# Gripping a Smooth Helical Face: An Antibody Against a Guanylate Cyclase Domain

## The site and the starting antibody

Proteins usually hold each other through large side chains, and this target offers few of them. The site is built mostly from helices whose exposed residues are small: alanines, glycines, serines and a pair of valines. A short loop runs alongside, and acidic residues sit at one edge. A binder must find grip on a nearly smooth surface without stranding charged or polar groups against greasy ones.

The target is a guanylate cyclase domain-containing protein from the Terrabacteria group. The binder is an antibody Fv, a heavy-chain variable domain (VH) paired with a light-chain one (VL). Every structure and every binding verdict below is computed; none has been measured.

Target sequence: MQTELPTGTVTFLFTDVEESTRLLAELGTAEYAEALQGHRVVIRAALATHGGSEVDTQGDAFFCAFASARAAVACAETVQSSLAAGPIRVRIGIHTGEALVVDHHYVGID

Starting antibody, VH then VL: VH: DVQLQESGPSLVKPSQTLSLTCSVTGDSISSRKWSWIRKFPGNRLEYMGYVNESGGAYYNPSLKSRISITRDTSKNQYYLDLNSVTTEDTATYYCANIKLSYWGQGTLVTVSA VL: DIVLTQSPATLSVTPGNSVSLSCRASQSLTIYFHWYQQKSHESPRLLIKYAKKLESGIPSRFRGRGRGTRFRLSINSVETEDFGMYFCQQNLISPWTFGGGTKLEIK

In silico complex, binder last:
Amino acid sequence: MQTELPTGTVTFLFTDVEESTRLLAELGTAEYAEALQGHRVVIRAALATHGGSEVDTQGDAFFCAFASARAAVACAETVQSSLAAGPIRVRIGIHTGEALVVDHHYVGID
Amino acid sequence: DVQLQESGPSLVKPSQTLSLTCSVTGDSISSRKWSWIRKFPGNRLEYMGYVNESGGAYYNPSLKSRISITRDTSKNQYYLDLNSVTTEDTATYYCANIKLSYWGQGTLVTVSA
Amino acid sequence: DIVLTQSPATLSVTPGNSVSLSCRASQSLTIYFHWYQQKSHESPRLLIKYAKKLESGIPSRFRGRGRGTRFRLSINSVETEDFGMYFCQQNLISPWTFGGGTKLEIK
Repeated sequence: MQTELPTGTVTFLFTDVEESTRLLAELGTAEYAEALQGHRVVIRAALATHGGSEVDTQGDAFFCAFASARAAVACAETVQSSLAAGPIRVRIGIHTGEALVVDHHYVGID
Repeated sequence: DVQLQESGPSLVKPSQTLSLTCSVTGDSISSRKWSWIRKFPGNRLEYMGYVNESGGAYYNPSLKSRISITRDTSKNQYYLDLNSVTTEDTATYYCANIKLSYWGQGTLVTVSA
Repeated sequence: DIVLTQSPATLSVTPGNSVSLSCRASQSLTIYFHWYQQKSHESPRLLIKYAKKLESGIPSRFRGRGRGTRFRLSINSVETEDFGMYFCQQNLISPWTFGGGTKLEIK
């Protein structure tokens, strides 16, 4: 169900939710879960806008791939601007490397 | 106690640039994100954009080719420039923090020949 | 863009009675939904953040509820200072948008 993954020179984008323990305590379980769902909507919308692929998502963290670094940076900017007024803040890391896709998984990254 | 105050001209001619200043007291503008919002005749509100803690700005796509939001941290002020205005830009303009919990008093800008 | 549709456009109420205002979103907002009040000649004032959380300093007669795409603002026992415009707002997906407003006026 995922978009086709880019190969060759690939730019990866990682997200992780900042201060998740404090936010859970502050908002309570139900509200925190809804806030997290909202942040997933934001990230997925940004991926669609900028042509990124969701490679993996574990808990609060996204691992995404882009065919170009410019697209990944633009996506990161869209994510940060969309989340700016809400309760969820994320750290974003971007890394470019050579990658091969085998059976919907990346191999040989770095 | 955060306070925001808009200033600038109340009348601008079509095709000119609308320029407004927001003066912030009670907080450093470098520590937060700061917004511009406008309210058209007929009570329609539009979020225009914001400037972030590093001076970068984010804009409503409907305005992106015409809008600039900048700041001067030494004066604790941030600014709106809206280029090539038309009568449809007539509105009350507000500055606010990004969470929209602190608002300036608003300033009516009329665009008329 | 996410469209917020407020209804009714105008509510007339006698002070002391209670009212409820509606806002419908064109897609699910989760909790990224807020209510504002704007009285004549004043700036907007945040009332309810994240659908249900009362802003500091706002009277407890105001209550937000709703989920997904349907949200309501209730005012129990309306007071004379409550008359004015009420706007809903979403900040989930850029551009962030407001509803068209509901005018609360004295009957």

Residues are numbered sequentially along each chain. On the target, one helical stretch runs from Glu31 to Ala45, another from Thr78 to Ala84, and the loop from Ala85 to Ile88 follows. In the starting model, VL lies over both helical stretches and the loop, while VH covers Ser81, Ala84 and Ala85. Each mutant below is compared with the parent sequence, meaning the best design so far.

## The rim: CDR-H2, CDR-L1 and CDR-H3

The first mutant pairs VH p.Tyr50Thr with VL p.Asn91Lys. In the parent sequence, VH Tyr50 packs against the target's Ser81 and Ala84, and VL Asn91 rests on Ala85.

As a variant of the parent sequence, the double mutant is predicted to be a weaker binder of the target, so neither mutation is kept. The model settles on no reliable placement for Thr50 or Lys91. One plausible cost is bringing lysine's charge up to an alanine, but the pair cannot show which mutation does the harm.

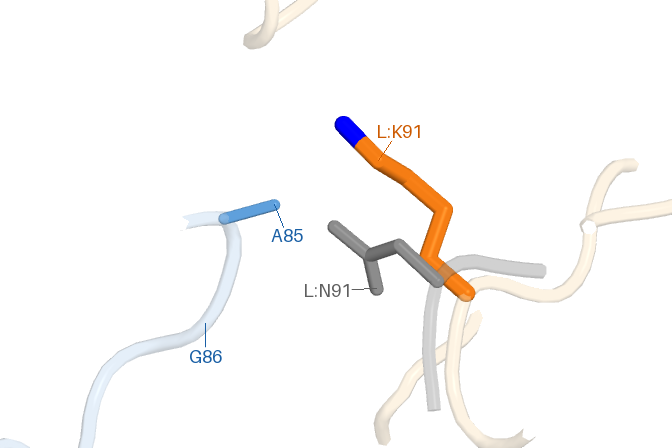
Close-up of VL p.Asn91Lys, with target residues Ala85 and Gly86 in blue, the old side chain in gray and the new one in orange. Dashes in these pictures mark polar contacts in a single prediction; only those that persist from model to model count as bonds in the text.

The next mutant changes two CDR-L1 residues, VL p.Thr30Gly and VL p.Tyr32Gln. Thr30 hydrogen-bonds to the backbone of the target's Glu34 and packs on Gln37. Tyr32 hydrogen-bonds to the backbone of Ala35 and packs on Ala35, Gly38 and Pro87.

The binder with both mutations is predicted to underperform the parent sequence, which stands. Gly30 now only grazes Glu34, and Gln32 makes faint contact with Gly86 and Pro87. VH Lys99 gains a hydrogen bond to the backbone of Ala85, apparently too little to compensate. The likely reason is lost side-chain contact along this edge, though the two losses cannot be separated.

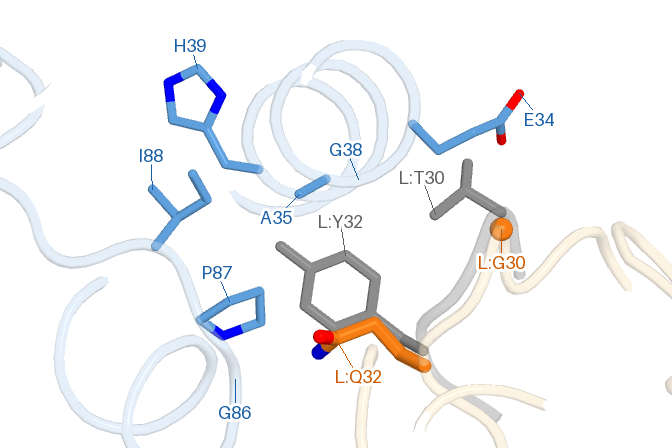
Close-up of VL p.Tyr32Gln and VL p.Thr30Gly, with target residues including Glu34, Ala35, Gly38 and Pro87.

Now VH takes two mutations, p.Tyr58Thr and p.Ile98Val. Tyr58 packs on the target's Ser81, and Ile98 packs on Ala84 and Ala85.

In the predictions, the paired change seems to do nothing: the mutant ranks about level, and the parent sequence is retained. Thr58 hydrogen-bonds with Ser81, Val98 keeps both alanine contacts, and VH Lys99 now packs on Ala85. Threonine, like tyrosine, has a hydroxyl that suits a serine neighbor, which may be why the swap is tolerated.

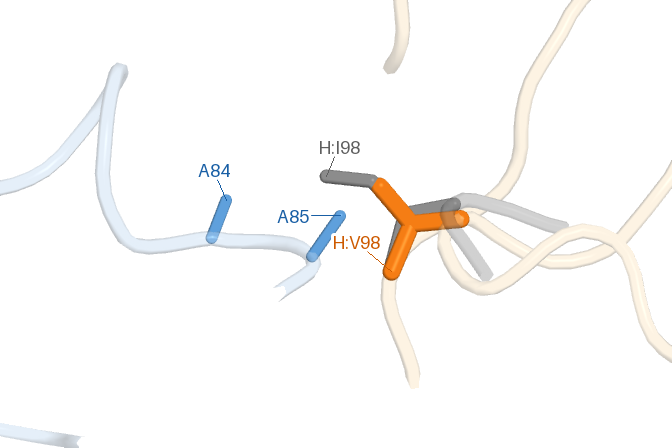
Close-up of VH p.Ile98Val beside target residues Ala84 and Ala85.

## The center of CDR-L3: VL position 96

The next mutant carries a single mutation, VL p.Trp96Tyr. Trp96 packs on the target's Ser82 and Ala85, where the second helix gives way to the loop.

Computationally, the binder carrying p.Trp96Tyr binds far more favorably than the parent sequence. The mutation is carried forward, and Tyr96 belongs to the new parent. Tyr96 keeps the packing and adds hydrogen bonds to the backbone of Ser81, Ser82, Ala84 and Ala85. Nearby, VL Ser94 packs on and hydrogen-bonds with Ser81, and VH Lys99 hydrogen-bonds to the backbone of Ala85. The likely advantage is tyrosine's hydroxyl, which joins an aromatic ring to a polar group.

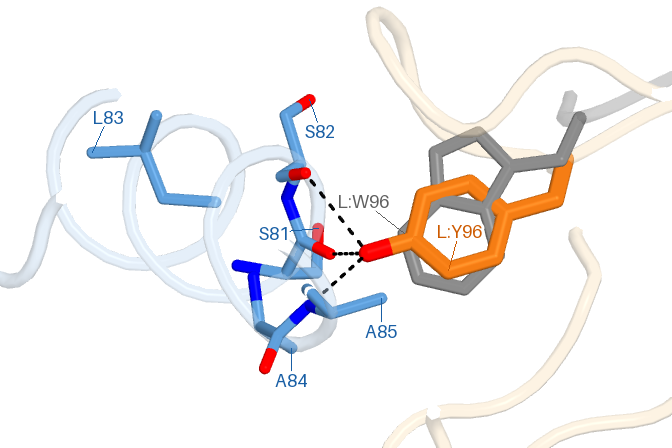
Close-up of VL p.Trp96Tyr, with target residues Ser81, Ser82, Leu83, Ala84 and Ala85.

The same position is then changed to an aliphatic residue, VL p.Tyr96Leu. At stake are Tyr96's packing on Ser82 and Ala85 and its hydrogen bonds to the target backbone.

My guess, following the predictions, is that p.Tyr96Leu weakens binding by a large margin; Tyr96 stays. Leu96 packs only on Ala85. VH Lys99 loses its hydrogen bond, and VH Ile98 and VL Thr30 each lose a packing contact. New contacts appear elsewhere, including a salt bridge from VH Glu53 to the target's Arg89, but they do not rescue the mutant. Leucine has no polar group with which to replace tyrosine's hydrogen bonds.

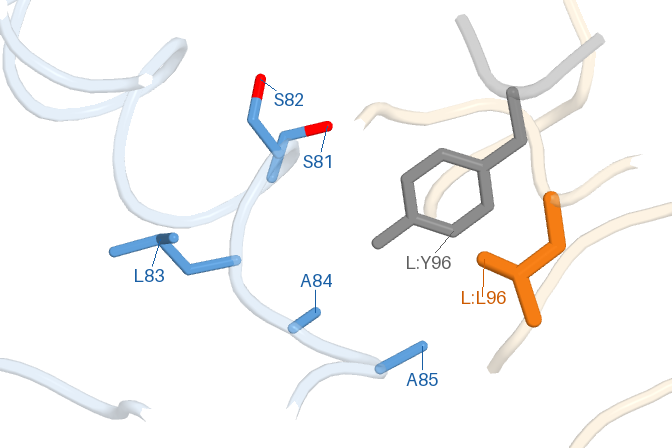
Close-up of VL p.Tyr96Leu, with target residues Ser81, Ser82, Leu83, Ala84 and Ala85.

## CDR-H3 and CDR-L1 around the loop

VH p.Ile98Val returns, this time alone and alongside VL Tyr96. Ile98 still packs on the target's Ala84 and Ala85.

As a variant of the parent sequence, p.Ile98Val is predicted to be an equally effective binder of the target, and isoleucine is retained. Val98 touches the same two alanines, and VH Lys99 adds packing on Ala85. Both side chains are branched and greasy, so either probably suits this small, apolar patch.

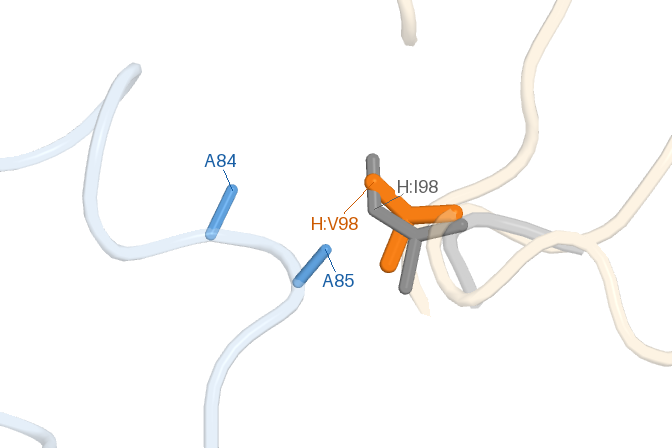
Close-up of VH p.Ile98Val, with target residues Ala84 and Ala85.

In CDR-L1, VL p.Tyr32Trp exchanges one aromatic residue for a larger one. Tyr32 packs on the target's Ala35, Gly38 and Pro87 and hydrogen-bonds to the backbone of Ala35.

The binder with p.Tyr32Trp is predicted to underperform the parent sequence by a wide margin, and the mutation is dropped. Trp32 actually touches more of the target, adding Leu83, Gly86 and Ile88, but the hydrogen bond to Ala35 is gone and VL Ile93 no longer packs on Val42. The likely lesson is that extra surface does not make up for the missing hydroxyl.

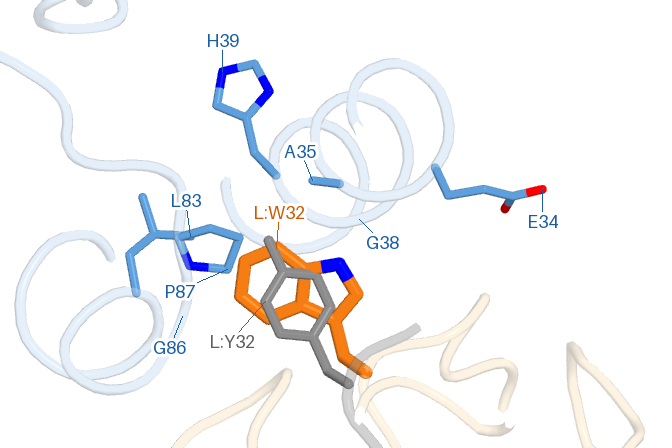
Close-up of VL p.Tyr32Trp, with target residues including Ala35, Gly38, Leu83, Gly86 and Pro87.

VH p.Ile98Tyr puts an aromatic ring where Ile98 packs on the target's Ala84 and Ala85.

The p.Ile98Tyr change seems to hurt badly, by prediction, and Ile98 stays. The model offers no dependable position for Tyr98. Its greater size is the likely problem, since valine, which is smaller than isoleucine, is tolerated here.

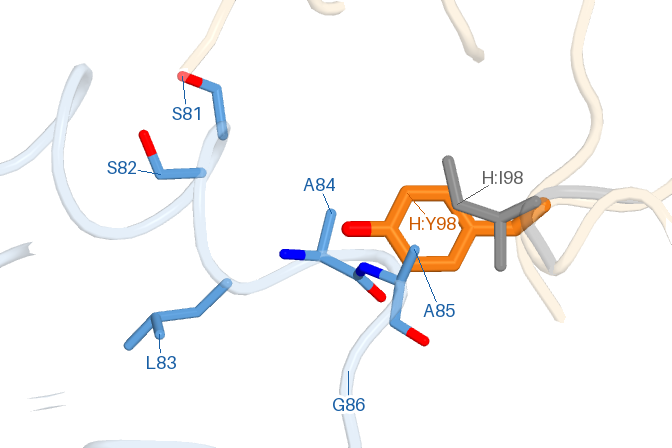
Close-up of VH p.Ile98Tyr, laid onto the earlier design's pose, with target residues including Ser82, Ala84, Ala85 and Gly86.

## CDR-L3 along the helices

VL p.Leu92Tyr tests the residue that faces the first helical stretch. Leu92 packs on the target's Gly38, Val41 and Val42.

Computationally, the binder carrying p.Leu92Tyr binds far less favorably than the parent sequence, which remains in place. Tyr92 has no trustworthy placement in the model. A bulkier side chain with a polar end probably suits this valine-lined surface less well than leucine.

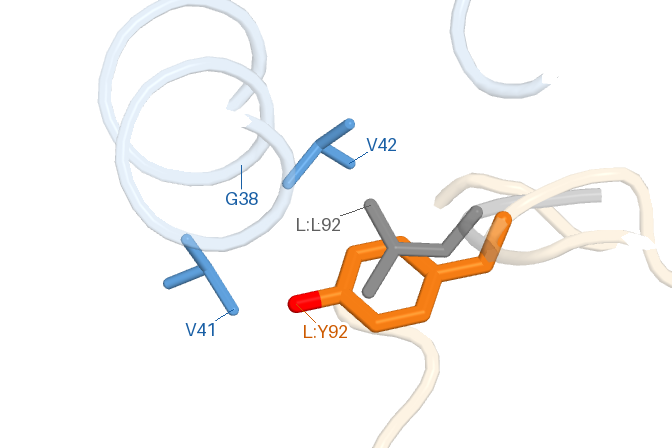
Close-up of VL p.Leu92Tyr, with target residues Gly38, Val41 and Val42.

One residue earlier, VL p.Asn91Trp replaces a modest polar side chain with the largest one available. Asn91 packs on the target's Ala85.

My guess, again from the predictions, is that p.Asn91Trp weakens binding severely, so Asn91 is retained. The position of Trp91 is unresolved. Size is the simplest explanation: the indole is much larger than the side chain it replaces.

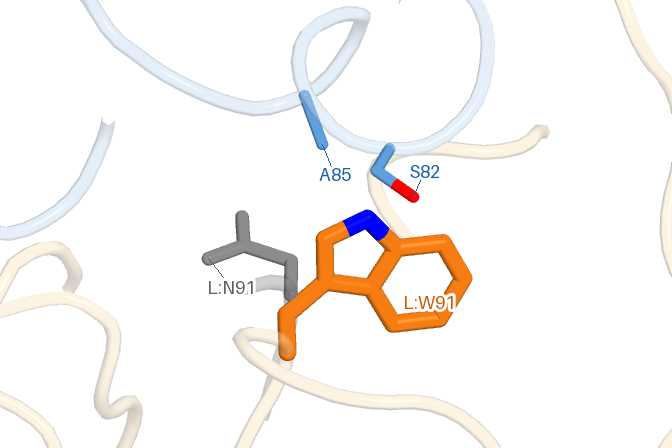
Close-up of VL p.Asn91Trp, with target residues Ser82 and Ala85.

The next mutant combines VL p.Ile31Val with VL p.Tyr96Trp. Ile31 packs on the target's Glu34; Tyr96 has its packing and its backbone hydrogen bonds.

As a variant of the parent sequence, the double mutant is predicted to be a far weaker binder of the target, and both mutations are set aside. Val31 still packs on Glu34, but Trp96 keeps only its contact with Ala85, and VL Ser94 loses its contacts with Ser81 and Ser82. The tryptophan alone would restore the starting antibody, already predicted to be far weaker, so it probably accounts for much of the loss. What Val31 contributes stays unclear.

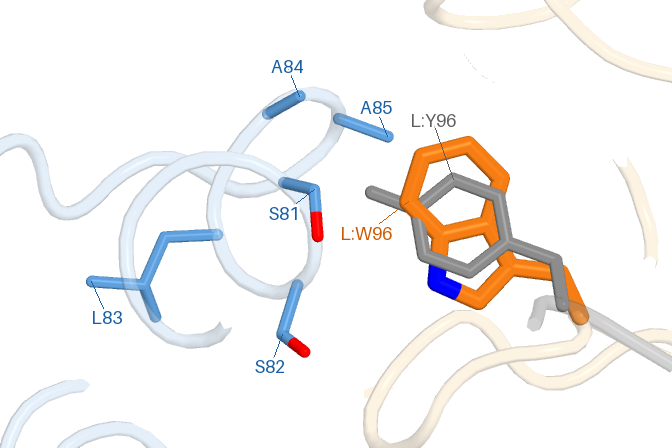
Close-up of VL p.Tyr96Trp, with target residues Ser81, Ser82, Leu83, Ala84 and Ala85.

VL p.Ser94Val trades a hydroxyl for a small greasy side chain. Ser94 hydrogen-bonds with the target's Ser81 and Ser82 and packs on Ser81, while its own backbone also hydrogen-bonds to Ser82.

The binder with p.Ser94Val is predicted to outbind the parent sequence, a plain gain rather than a large one, and Val94 is carried forward. Val94 packs on both serines and keeps the backbone hydrogen bond. Some contacts are lost: VL Ile93 no longer packs on Val42, and Tyr96 gives up its hydrogen bond to Ala84. Valine's apolar packing may outweigh the lost side-chain hydrogen bonds.

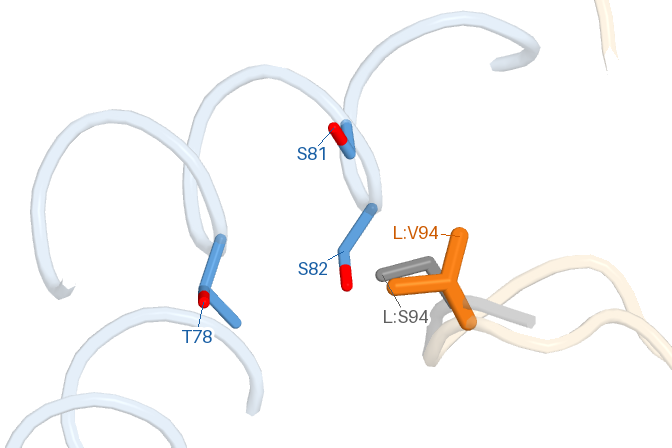
Close-up of VL p.Ser94Val, with target residues Thr78, Ser81 and Ser82.

VL p.Tyr96Thr keeps a hydroxyl at position 96 but removes the ring. In this parent, Tyr96 packs on the target's Ser82 and Ala85 and hydrogen-bonds to the backbone of Ser81, Ser82 and Ala85.

The p.Tyr96Thr change seems to hurt, with a large predicted loss, and tyrosine stays. Thr96 has no well-defined pose. A hydroxyl on a short side chain is apparently not enough; the ring's size probably matters too.

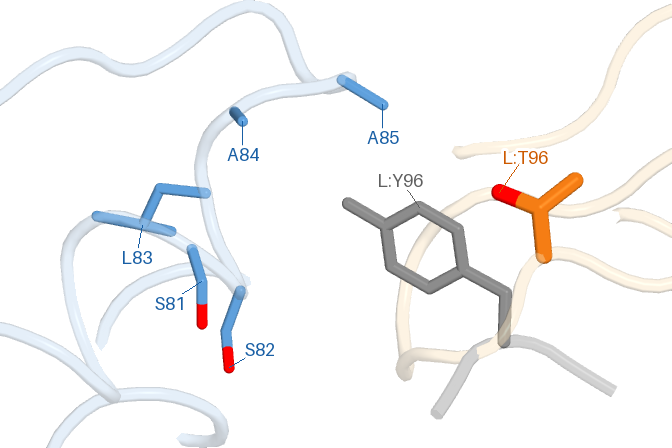
Close-up of VL p.Tyr96Thr, with target residues Ser81, Ser82, Leu83, Ala84 and Ala85.

## The VH side: CDR-H2 and CDR-H3

VH p.Tyr58Leu removes both ring and hydroxyl from the residue that packs on the target's Ser81.

Computationally, the binder carrying p.Tyr58Leu binds far less favorably than the parent sequence, so Tyr58 is kept. Leu58 cannot be placed with confidence. Leucine lacks the hydroxyl shared by tyrosine and the tolerated threonine, which may explain the difference beside a serine.

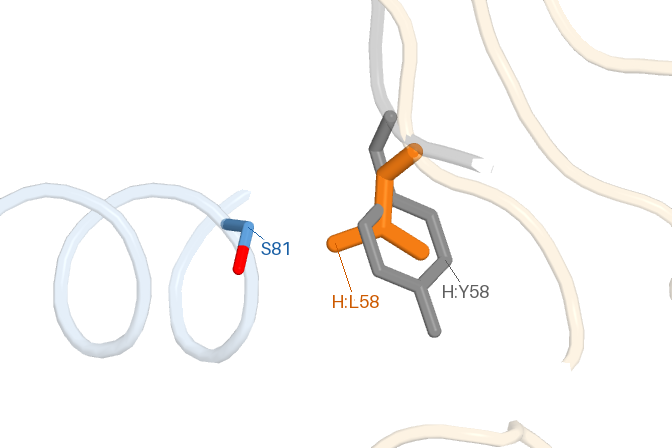
Close-up of VH p.Tyr58Leu, with target residue Ser81.

VH p.Ile98Val is tried once more, now with VL Val94 present. Ile98 packs, as before, on the target's Ala84 and Ala85.

My guess, in line with the prediction, is that p.Ile98Val leaves binding unchanged, and the parent sequence keeps isoleucine. Val98 reaches the same two alanines. The small apolar patch still seems indifferent to which of these similar side chains covers it.

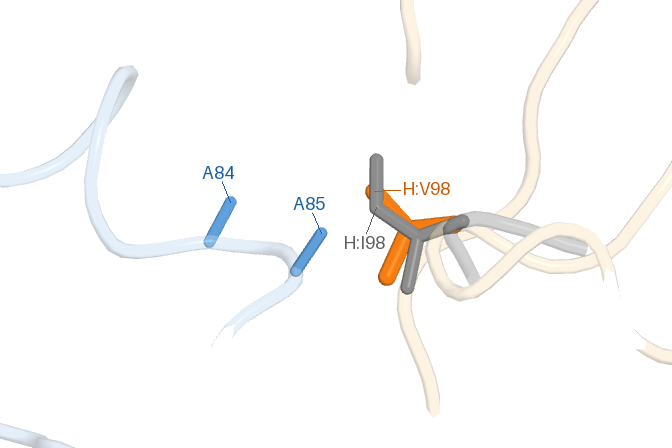
Close-up of VH p.Ile98Val, with target residues Ala84 and Ala85.

## The VL loops, from helix to Pro87

VL p.Ile93Arg brings a long, charged side chain to CDR-L3. Ile93 sits near the target's Val41, Val42, Ala45 and Ser82, with only light contact.

As a variant of the parent sequence, p.Ile93Arg is predicted to be a weaker binder of the target, and Ile93 remains. Arg93 does pack on Ala45, so contact alone does not settle the matter. Arginine's charge is probably poorly matched to these mostly apolar neighbors.

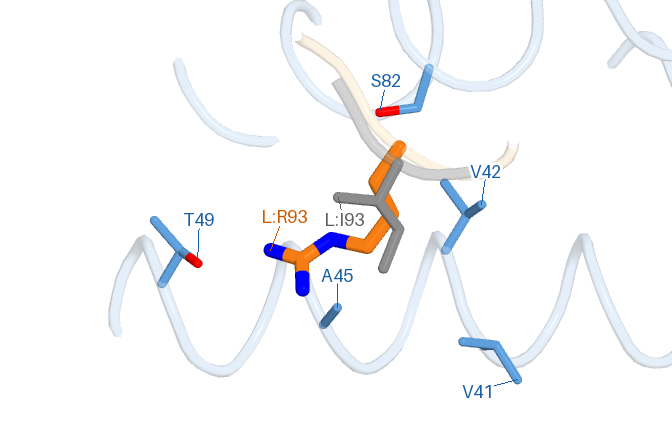
Close-up of VL p.Ile93Arg, with target residues Val41, Val42, Ala45, Thr49 and Ser82.

Another double mutant joins VL p.Tyr50Leu in CDR-L2 with VL p.Asn91Val in CDR-L3. Tyr50 packs on the target's Pro87, and Asn91 packs on Ala85.

The binder with both mutations is predicted to outbind the parent sequence, a plain gain, and the pair is carried forward. Leu50 still packs on Pro87 and Val91 on Ala85. VH Lys99 gains a hydrogen bond to the backbone of Gly86, and VL Tyr32 packs there too. Greasy side chains plausibly suit proline and alanine, but the gain belongs to the pair, not to either mutation alone.

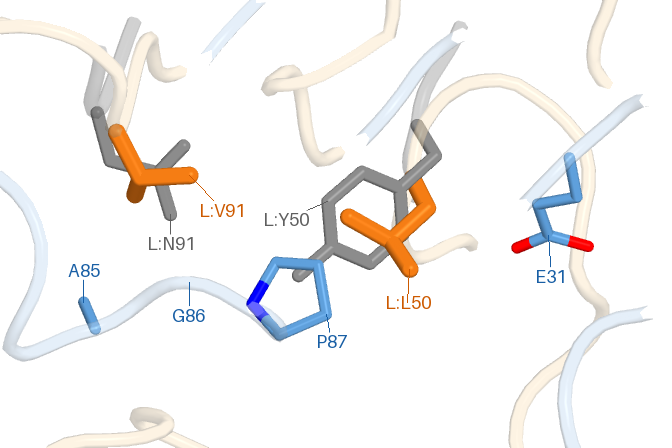
Close-up of VL p.Tyr50Leu and VL p.Asn91Val, with target residues Glu31, Ala85, Gly86 and Pro87.

VL p.Tyr32Asp places an acid in CDR-L1. Tyr32 packs on the target's Ala35, Gly38, Gly86 and Pro87 and hydrogen-bonds to the backbone of Ala35.

The p.Tyr32Asp change seems to hurt, by prediction, and Tyr32 stays. Asp32 only brushes Gly38 and Pro87, and VL Thr30 no longer packs on Gly38. The short, charged side chain probably cannot replace the tyrosine ring's packing.

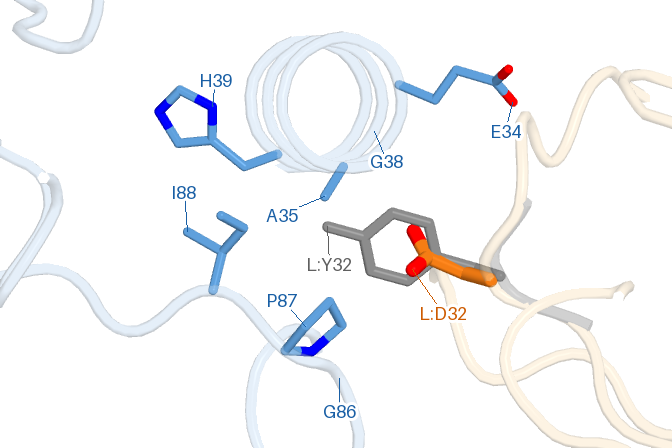
Close-up of VL p.Tyr32Asp, with target residues including Glu34, Ala35, Gly38, Gly86 and Pro87.

The best design overall is therefore the parent sequence left standing here. It keeps the original VH and carries Leu50, Val91, Val94 and Tyr96 in VL; its predicted binding is far better than the starting antibody's.

Final antibody, VH then VL: VH: DVQLQESGPSLVKPSQTLSLTCSVTGDSISSRKWSWIRKFPGNRLEYMGYVNESGGAYYNPSLKSRISITRDTSKNQYYLDLNSVTTEDTATYYCANIKLSYWGQGTLVTVSA VL: DIVLTQSPATLSVTPGNSVSLSCRASQSLTIYFHWYQQKSHESPRLLIKLAKKLESGIPSRFRGRGRGTRFRLSINSVETEDFGMYFCQQVLIVPYTFGGGTKLEIK

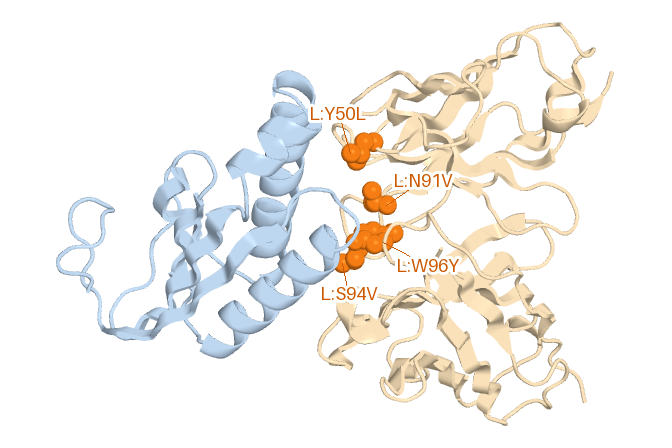
The whole final complex, target in pale blue and binder in pale orange, with the side chains that differ from the start as orange spheres.

## What this target wants from a binder

The predictions favor a binder that combines greasy contact with hydrogen bonds to the target's backbone. VL position 96 is the clearest case. Tyrosine packs on Ser82 and Ala85 while bonding to the backbone around them; tryptophan, leucine and threonine each lack part of that combination. VL position 32 also favors tyrosine, against Ala35 and Pro87. Tryptophan and aspartate both fall short there, as does glutamine, though it was tested only together with Gly30.

Around these tyrosines, the predictions favor modest apolar side chains: leucine at VL 92 against the valines, valine at VL 94 over the serines, and isoleucine or valine at VH 98 on Ala84 and Ala85. Leucine at VL 50 and valine at VL 91 look favorable as a pair, their separate shares unknown. VH 58, beside Ser81, favors tyrosine, with threonine seemingly acceptable and leucine not.

What to avoid is bulk at VL 91 and VH 98, and arginine at VL 93. Lysine at VL 91 is also suspect, though it was tested only with a second mutation. Charge looks better placed at the acidic edge, where the final model pairs VL Lys53 with Glu31 and VL Arg67 with Glu34, although no mutant tests either salt bridge.